Side-chain chemistry at a minibinder interface with HicB

A surface that mixes nonpolar side chains with polar and charged ones poses a chemical problem: a binder must cover the former without stripping water from the latter and leaving them unpaired. The site considered here, on a protein of a HicB family toxin-antitoxin system, presents such a mixture across strands, loops and a helix. All structures and outcomes described are computed predictions, untested by experiment.

The target sequence is: MHIYKVNVTRDEDAWMVEVPAIHRVTQALNLKEVDTMAKDLINIMTEEPVDTLQLDVHVQLPETVEAHMAESKRQRELADESSRKAAAESRLAAKTLHGMGVTLRDIGTMLGISYQRAHQLVNA

The starting minibinder sequence is: MSKEEKRAQFLAGMYIELAIESALGENYEKAVRLFRRARKALEKAKGSPELLEYVEKKLEKLEKKVKA

Predicted complex (target, then binder):
């Protein structure tokens, strides 16, 4: 079973759809159409039934766009890590106060959180 | 020219090339199918009357070969 590589690039008002194995290109009006247009082209060139074709589609974006997307992903990962660290520090604070005999109500007041949240932090 | 007409014009050219290749390889049934796709694309693109006439003439000739 052969998986066809499909390279997709933007050209003016359309997506150019290249299938290197058959040395041919076609066009798609939108990214949802890419799969259909590539399979049609491969069927024309190889006579393989469309329903037997598997594609490995790669969409090439401008380097500046890819850089922005990568930075966005990196910043989101840092935000997630910071959030987890903040939660861990809050849990430690709540547990410490609880060990000193401070009530859950007062822990919530001191930490600026609800009674329910203080309960979660102490018992987690 | 609209985005759809530009795409149809591109497909028409592609189908004509592939149809000619098929006919040269004596796969006349495939050539007919591809010229029919080219005709449909040219009609959608409101393309060159000369090119549409060329495709029509090729279809007429090739369809006789397929029936024979």
């Amino acid at each position: 079973m052969h998986i066809y590589k499909v390279n997709v690039t933007r050209d003016e008002d359309a997506w150019m759809v290249e299938v290197p194995a058959i040395h041919r290109v076609t066009q798609a009006l939108n990214l949802k159409e890419v799969d259909t247009m590539a399979k049609d082209l491969i069927n024309i060139m190889t006579e393989e039934p469309v329903d037997t074709l598997q594609l490995d589609v790669h969409v090439q974006l401008p380097e500046t766009v890819e850089a922005h997307m990568a930075e966005s992903k990196r910043q989101r990962e840092l935000a997630d890590e910071s959030s987890r660290k903040a939660a861990a520090e809050s849990r430690l604070a709540a547990k410490t106060l609880h060990g000193m005999g401070v009530t859950l109500r007062d822990i919530g007041t001191m930490l600026g959180i609800s009674y329910q949240r203080a309960h979660q932090l102490v018992n987690a | 020219m609209s985005k759809e007409e530009k795409r149809a014009q591109f497909l028409a050219g592609m189908y004509i090339e592939l149809a000619i290749e098929s006919a040269l390889g004596e796969n006349y049934e495939k050539a007919v199918r591809l010229f029919r796709r080219a005709r449909k694309a040219l009609e959608k693109a409101k393309g060159s009357p000369e090119l549409l006439e060329y495709v029509e003439k090729k279809l007429e000739k090739l369809e006789k070969k397929v029936k024979a």

The binder meets the target with its first and second helices. Each round mutates the best design so far and is judged against it.

Round 1 makes R7H in the first helix, where arginine rests against target Q27 and L29 and forms a salt bridge with target E33. The variant is predicted to bind far better and is kept. Histidine gives up the salt bridge but hydrogen bonds to target Q27 and lies against Q27, A28 and L29, while binder M14 loses contact with target L41. A compact polar ring probably fits this stretch better than a long, flexible chain.

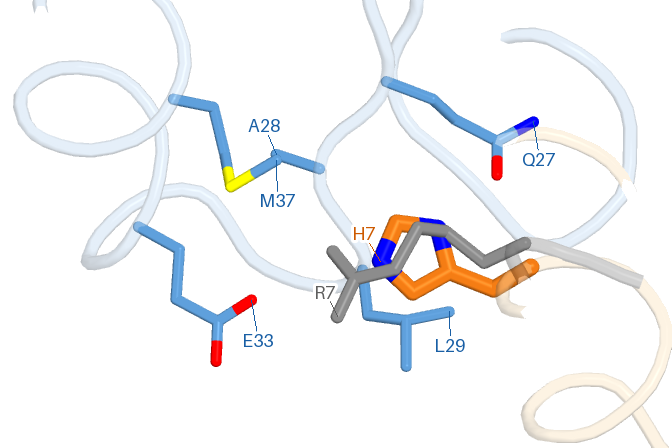
R7H beside target Q27, A28, L29 and E33, with the old side chain gray, the new one orange and target residues blue. The close-ups each come from a single predicted structure, whose polar contacts are dashed; the text goes by what most predictions agree on, which may be fewer bonds.

Round 2 tries H7K, replacing the ring that contacts target Q27, A28 and L29. With this mutation, the binder is expected to hold the target far more loosely. Lysine restores the salt bridge to target E33 and touches target L29 and M37, but leaves Q27 and A28. Packing gained elsewhere does not compensate, suggesting that the histidine's fit is worth more than a charge pair.

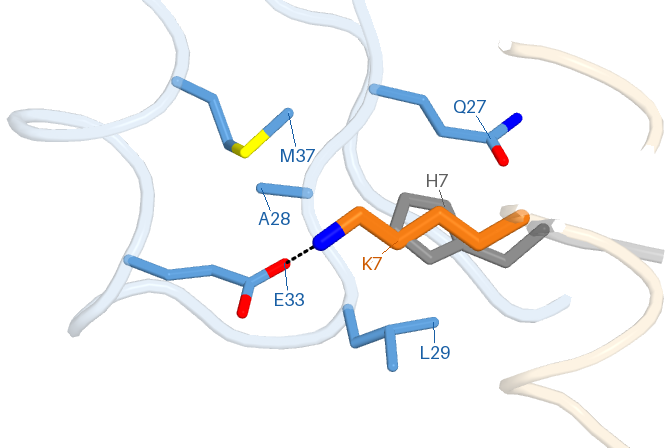
H7K beside target Q27, A28, L29, E33 and M37.

Round 3 makes E21Y, further along the first helix, where glutamate pairs with target R24. In a word, predicted binding is worse. Tyrosine finds no steady partner, so the lost salt bridge is the likely cost.

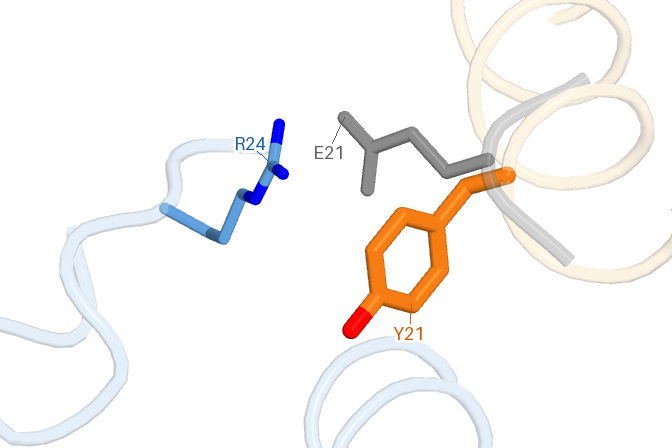
E21Y beside target R24.

Round 4 introduces F10N at a first-helix phenylalanine that lies on the target's strand residues M16, T26 and Q27. The computed effect on binding is a large reduction. Asparagine only grazes Q27, and binder K6 shifts its salt bridge from target D13 to E12. A small polar amide presumably cannot cover the strand surface as the broad ring does.

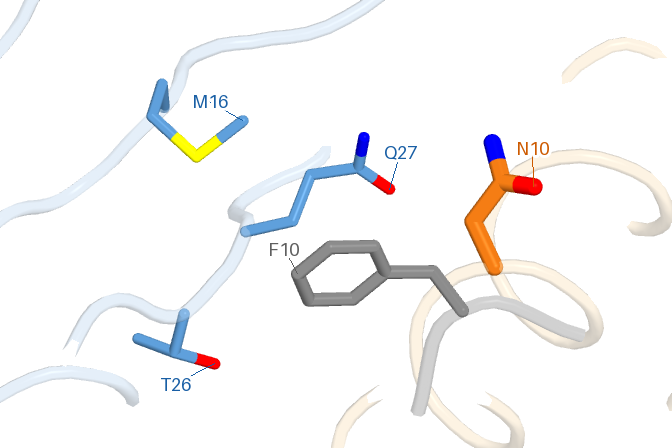
F10N beside target M16, T26 and Q27.

Round 5 combines K3E and H7N. The lysine, near the start of the binder, touches target D13, and the histidine contacts target Q27, A28 and L29. The call here is that predicted binding is sharply down. No reliable bound arrangement emerges. Glutamate may repel target D13 and asparagine may be too small to replace the ring, but the two effects cannot be separated.

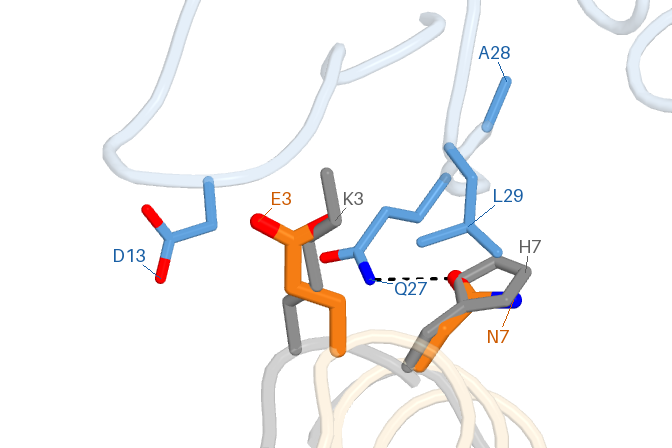
H7N and K3E beside target D13, Q27, A28 and L29.

Round 6 makes Y15F in the first helix. In the best design so far, this tyrosine hydrogen bonds to target D40 and leans on target I44. The variant's modelled binding is stronger, and F15 is carried forward with H7. Phenylalanine keeps the I44 contact without the hydrogen bond. The hydroxyl may cost more to remove from water than its bond repays, particularly as target D40 already has a partner in binder R37.

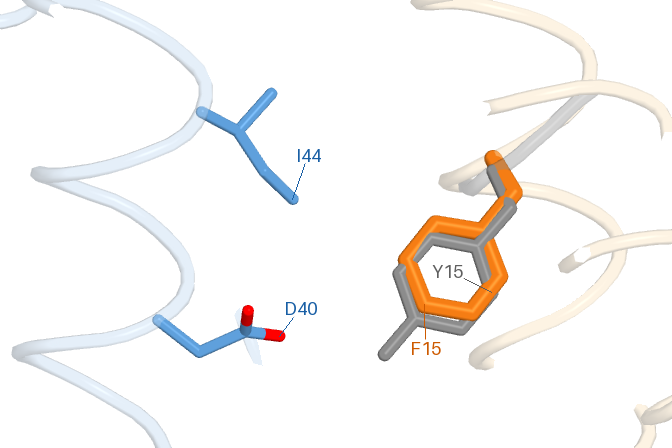
Y15F beside target D40 and I44.

Round 7 pairs R33K with R37H in the second helix, where R33 grazes target E47 and R37 forms the salt bridge to target D40. The variant is predicted to bind far worse and is dropped. Its position on the target is uncertain. A shorter, mostly neutral histidine would plausibly lose the salt bridge, although neither mutation is tested alone.

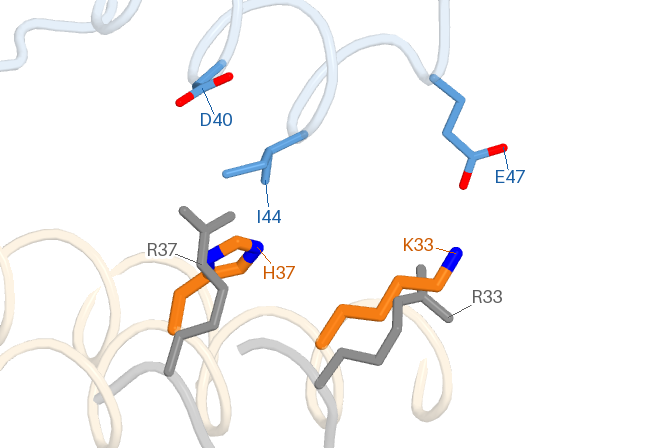
R37H and R33K beside target D40, I44 and E47.

Round 8 makes A23G at a first-helix position with no steady target contact. With this change, the binder is expected to bind about as tightly as the best design so far. Glycine makes no contact either, consistent with a methyl group that matters little to the interface. The alanine stays.

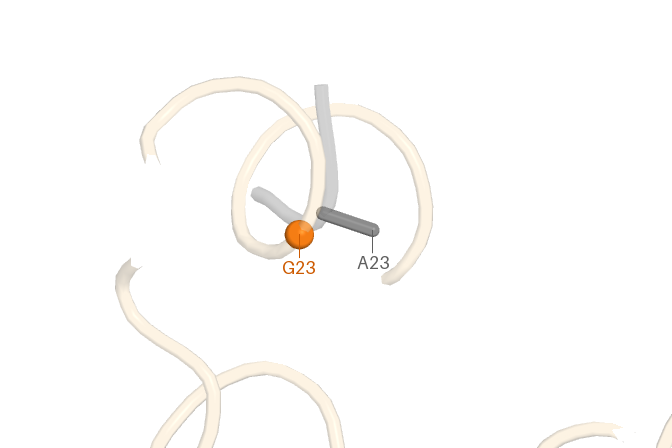
A23G, with no target residue near enough to be drawn.

Round 9 tries K44I in the second helix, where the lysine has no lasting contact with the target. Summed up in a word, the prediction is worse. Isoleucine also has none, so contacts do not explain the result. A nonpolar, branched residue might suit the binder's own helix less well.

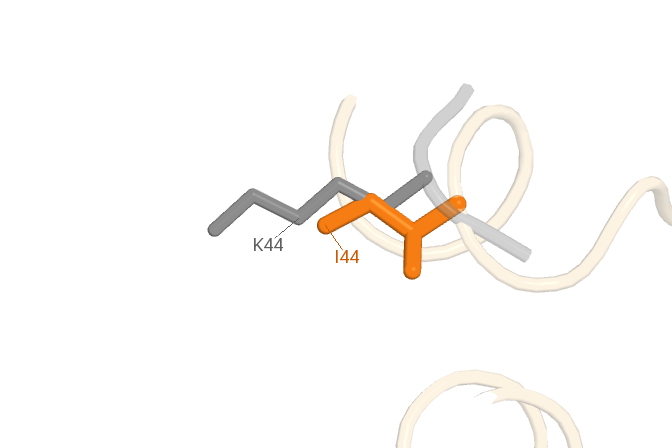
K44I, with no target residue near enough to be drawn.

Round 10 makes K30M in the second helix. The lysine lies against target I44 and hydrogen bonds to its backbone. The effect on modelled binding is a large reduction. Methionine touches target I44 and E47 but cannot donate the hydrogen bond, and binder F15 loses its contact with I44. As the two side chains are similar in size, the missing amino group is the likely cause.

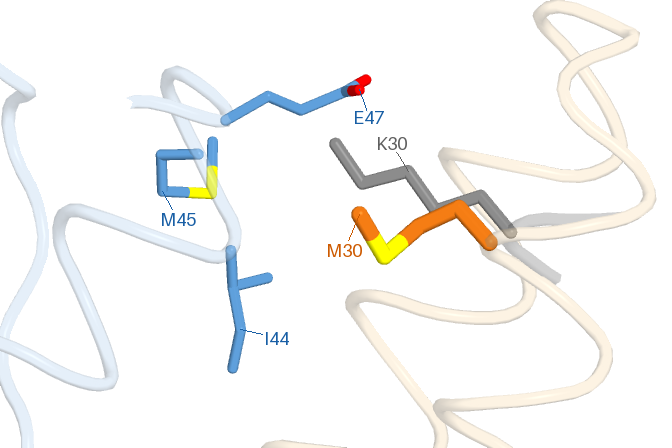
K30M beside target I44, M45 and E47.

Round 11 combines L18I and I20E in the first helix, where L18 touches target M45 and I20 has no steady target partner. Predicted binding is up, and both mutations are carried forward. I18 reaches target I44 as well as M45, E20 makes no steady contact, and binder E17 gains a salt bridge to target R24. Broader nonpolar packing and the extra charge pair could both help, but neither mutation can be credited alone.

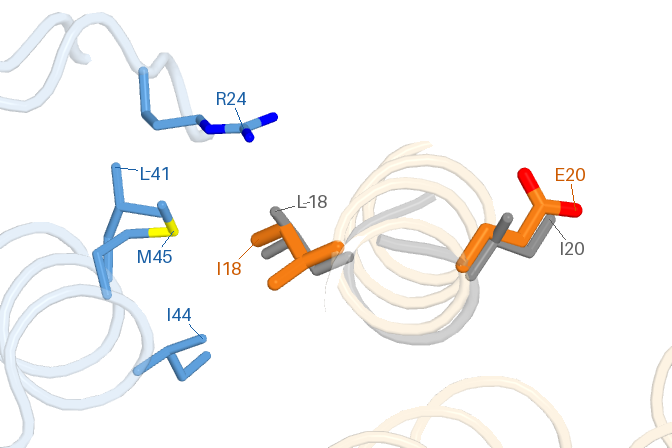
L18I and I20E with target R24, L41, I44 and M45.

Round 12 makes L11A and E21D in the first helix. The leucine rests on target M37, and the glutamate pairs with target R24. This variant's computed binding is far weaker than that of the best design so far. Aspartate retains the salt bridge, whereas alanine loses steady contact with the target, and binder K3 now sits near the like charge of target R10. Uncovering M37 seems the likelier cost, though the shorter acid may contribute.

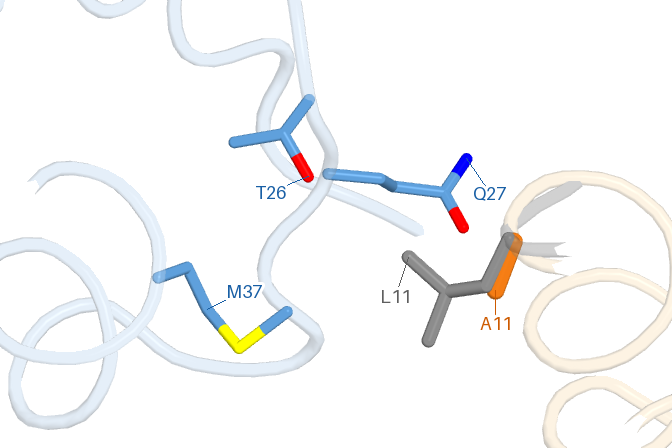
L11A beside target T26, Q27 and M37.

Round 13 changes the same partners of target M37 and R24 with L11Y and E21M. The variant is predicted to bind far worse and is set aside. Tyrosine keeps the M37 contact and hydrogen bonds to target T26 and the backbone of Q27, while methionine only brushes R24. Binder K30 and R33 also gain salt bridges to target E47. The lost charge pair at position 21, or the cost of accommodating a bulky polar ring, may outweigh these additions.

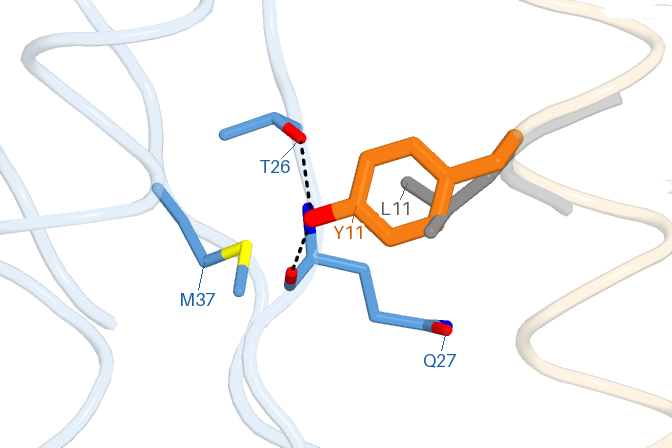
L11Y beside target T26, Q27 and M37.

Round 14 applies H7K to the binder that now carries F15, I18 and E20, its histidine still contacting target Q27, A28 and L29. On this binder, the mutation is predicted to loosen binding. Lysine pairs with target E33 and touches target Q27, L29 and M37, but lacks the Q27 hydrogen bond and the A28 contact. Both are also missing in round 2, which supports their importance.

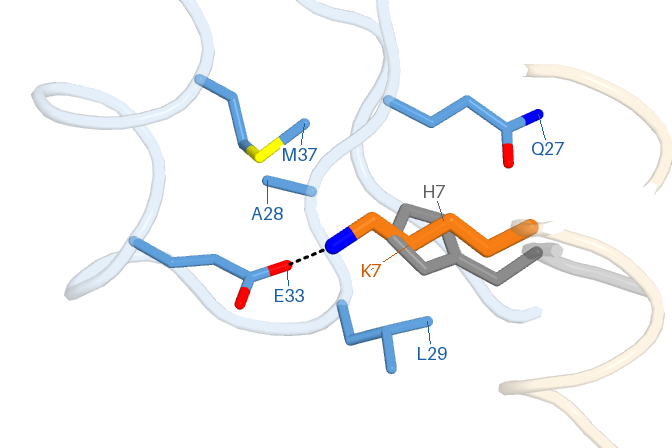
H7K beside target Q27, A28, L29, E33 and M37.

Round 15 applies K30M to the same design, where lysine still touches target I44 and bonds to its backbone. The word for the predicted result is worse. Methionine now contacts only target E47. The backbone hydrogen bond disappears here as in round 10, making its loss a plausible common cause.

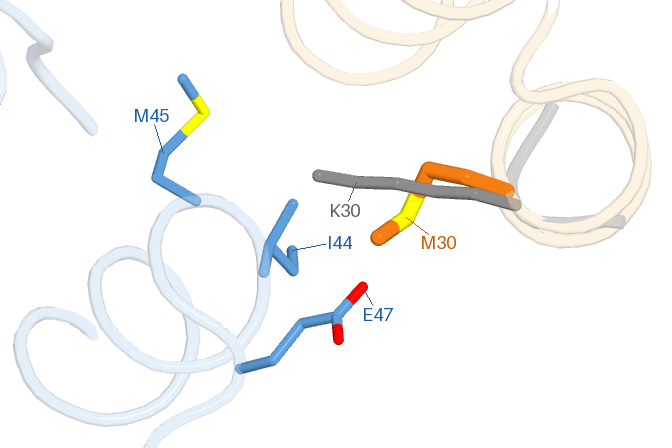
K30M beside target I44, M45 and E47.

Round 16 pairs L11M with M14R, at first-helix residues that rest on target M37 and T26 respectively. The computed effect is a reduction in binding. M11 preserves the M37 contact, but R14 lies on target V25 instead of T26. Binder H7 also loses target A28, and binder E17 loses its salt bridge to target R24. A new positive charge may unsettle this strand contact, although position 11 could share responsibility.

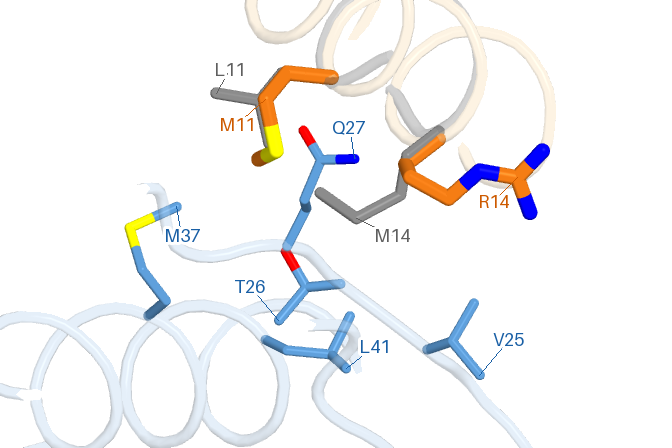
L11M and M14R beside target V25, T26, Q27, M37 and L41.

Round 17 makes R33A, shortening the second-helix arginine that only grazes target E47. The call is that predicted binding is essentially flat, and the arginine is retained. Alanine has no steady target contact, so the long side chain appears dispensable. This points indirectly to R37H as the more damaging mutation in round 7.

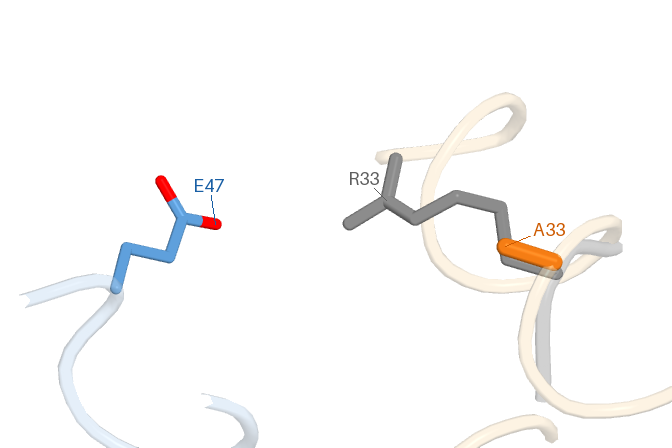
R33A beside target E47.

Round 18 combines K6G and F10I in the first helix. The lysine forms a salt bridge with target D13, and the phenylalanine covers target M16, T26 and Q27. Binding of this variant is modelled as far weaker than that of the best design so far. It cannot be placed reliably on the target. Glycine removes a charge and may loosen the helix, while isoleucine lacks the ring's flat face; either could be responsible.

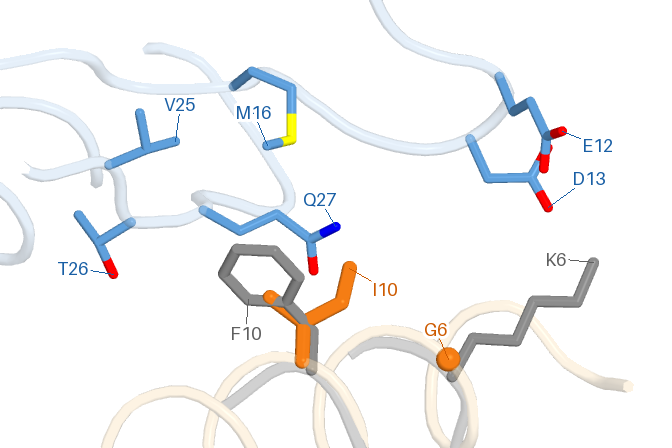
F10I and K6G laid onto the earlier design's pose, beside target D13, M16, T26 and Q27.

Round 19 makes L11K and E21Y, replacing the leucine on target M37 and the glutamate paired with target R24. The variant is expected to bind far worse and is dropped. No dependable bound structure is available to interpret. E21Y is unfavorable alone in round 3, and a charged lysine beside nonpolar M37 may add to that penalty.

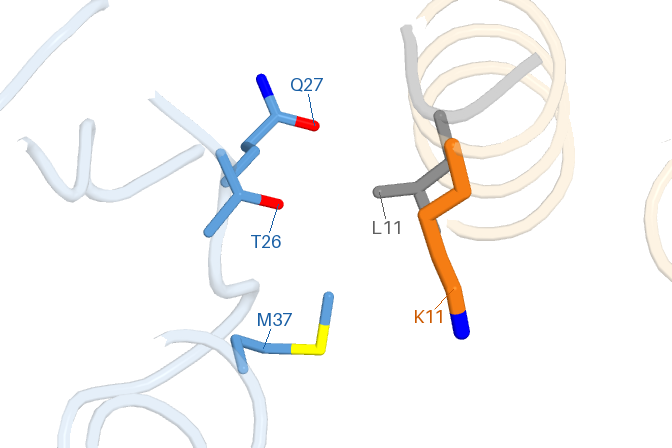
L11K beside target T26, Q27 and M37.

The best design overall is that of round 11, carrying R7H, Y15F, L18I and I20E. It is predicted to bind far better than the starting design, and its interface is modelled with confidence.

Its sequence is: MSKEEKHAQFLAGMFIEIAEESALGENYEKAVRLFRRARKALEKAKGSPELLEYVEKKLEKLEKKVKA

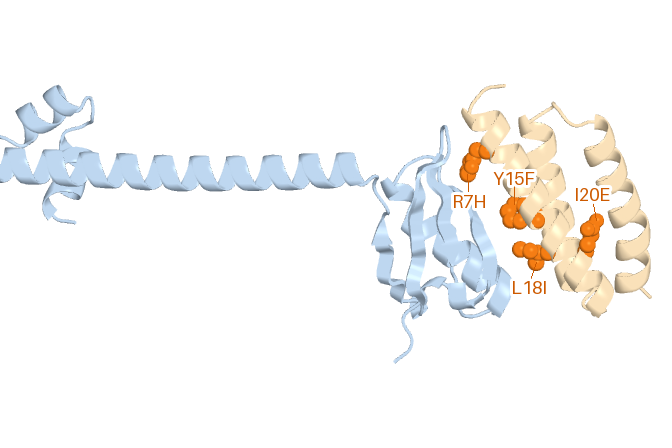
The whole final complex, with the target pale blue, the binder pale orange and the side chains that differ from the start as orange spheres.

Along the target's strands, the predictions favor two rings on the binder: histidine at position 7, hydrogen bonding to target Q27, and phenylalanine at 10, covering target M16, T26 and Q27, with binder M14 also resting on T26. Against the target's helix they favor nonpolar side chains, with binder L11 on target M37, binder F15 and L34 on target I44, and binder I18 spanning target I44 and M45. The evidence for positions 11, 14 and 18 comes only from paired mutations, and position 34 is never varied.

Around this core, the favored binder offers an acid at 21 for target R24, supported by binder E17, and a lysine at 30 for the backbone of target I44. It also keeps positive charges at 6 and 37 for target D13 and D40, though these are not tested singly. The predictions argue against lysine at 7, a small polar residue at 10, a hydroxyl on the ring at 15, and uncharged replacements at 21 or 30. They favor close fit at each position over simply adding polar bonds.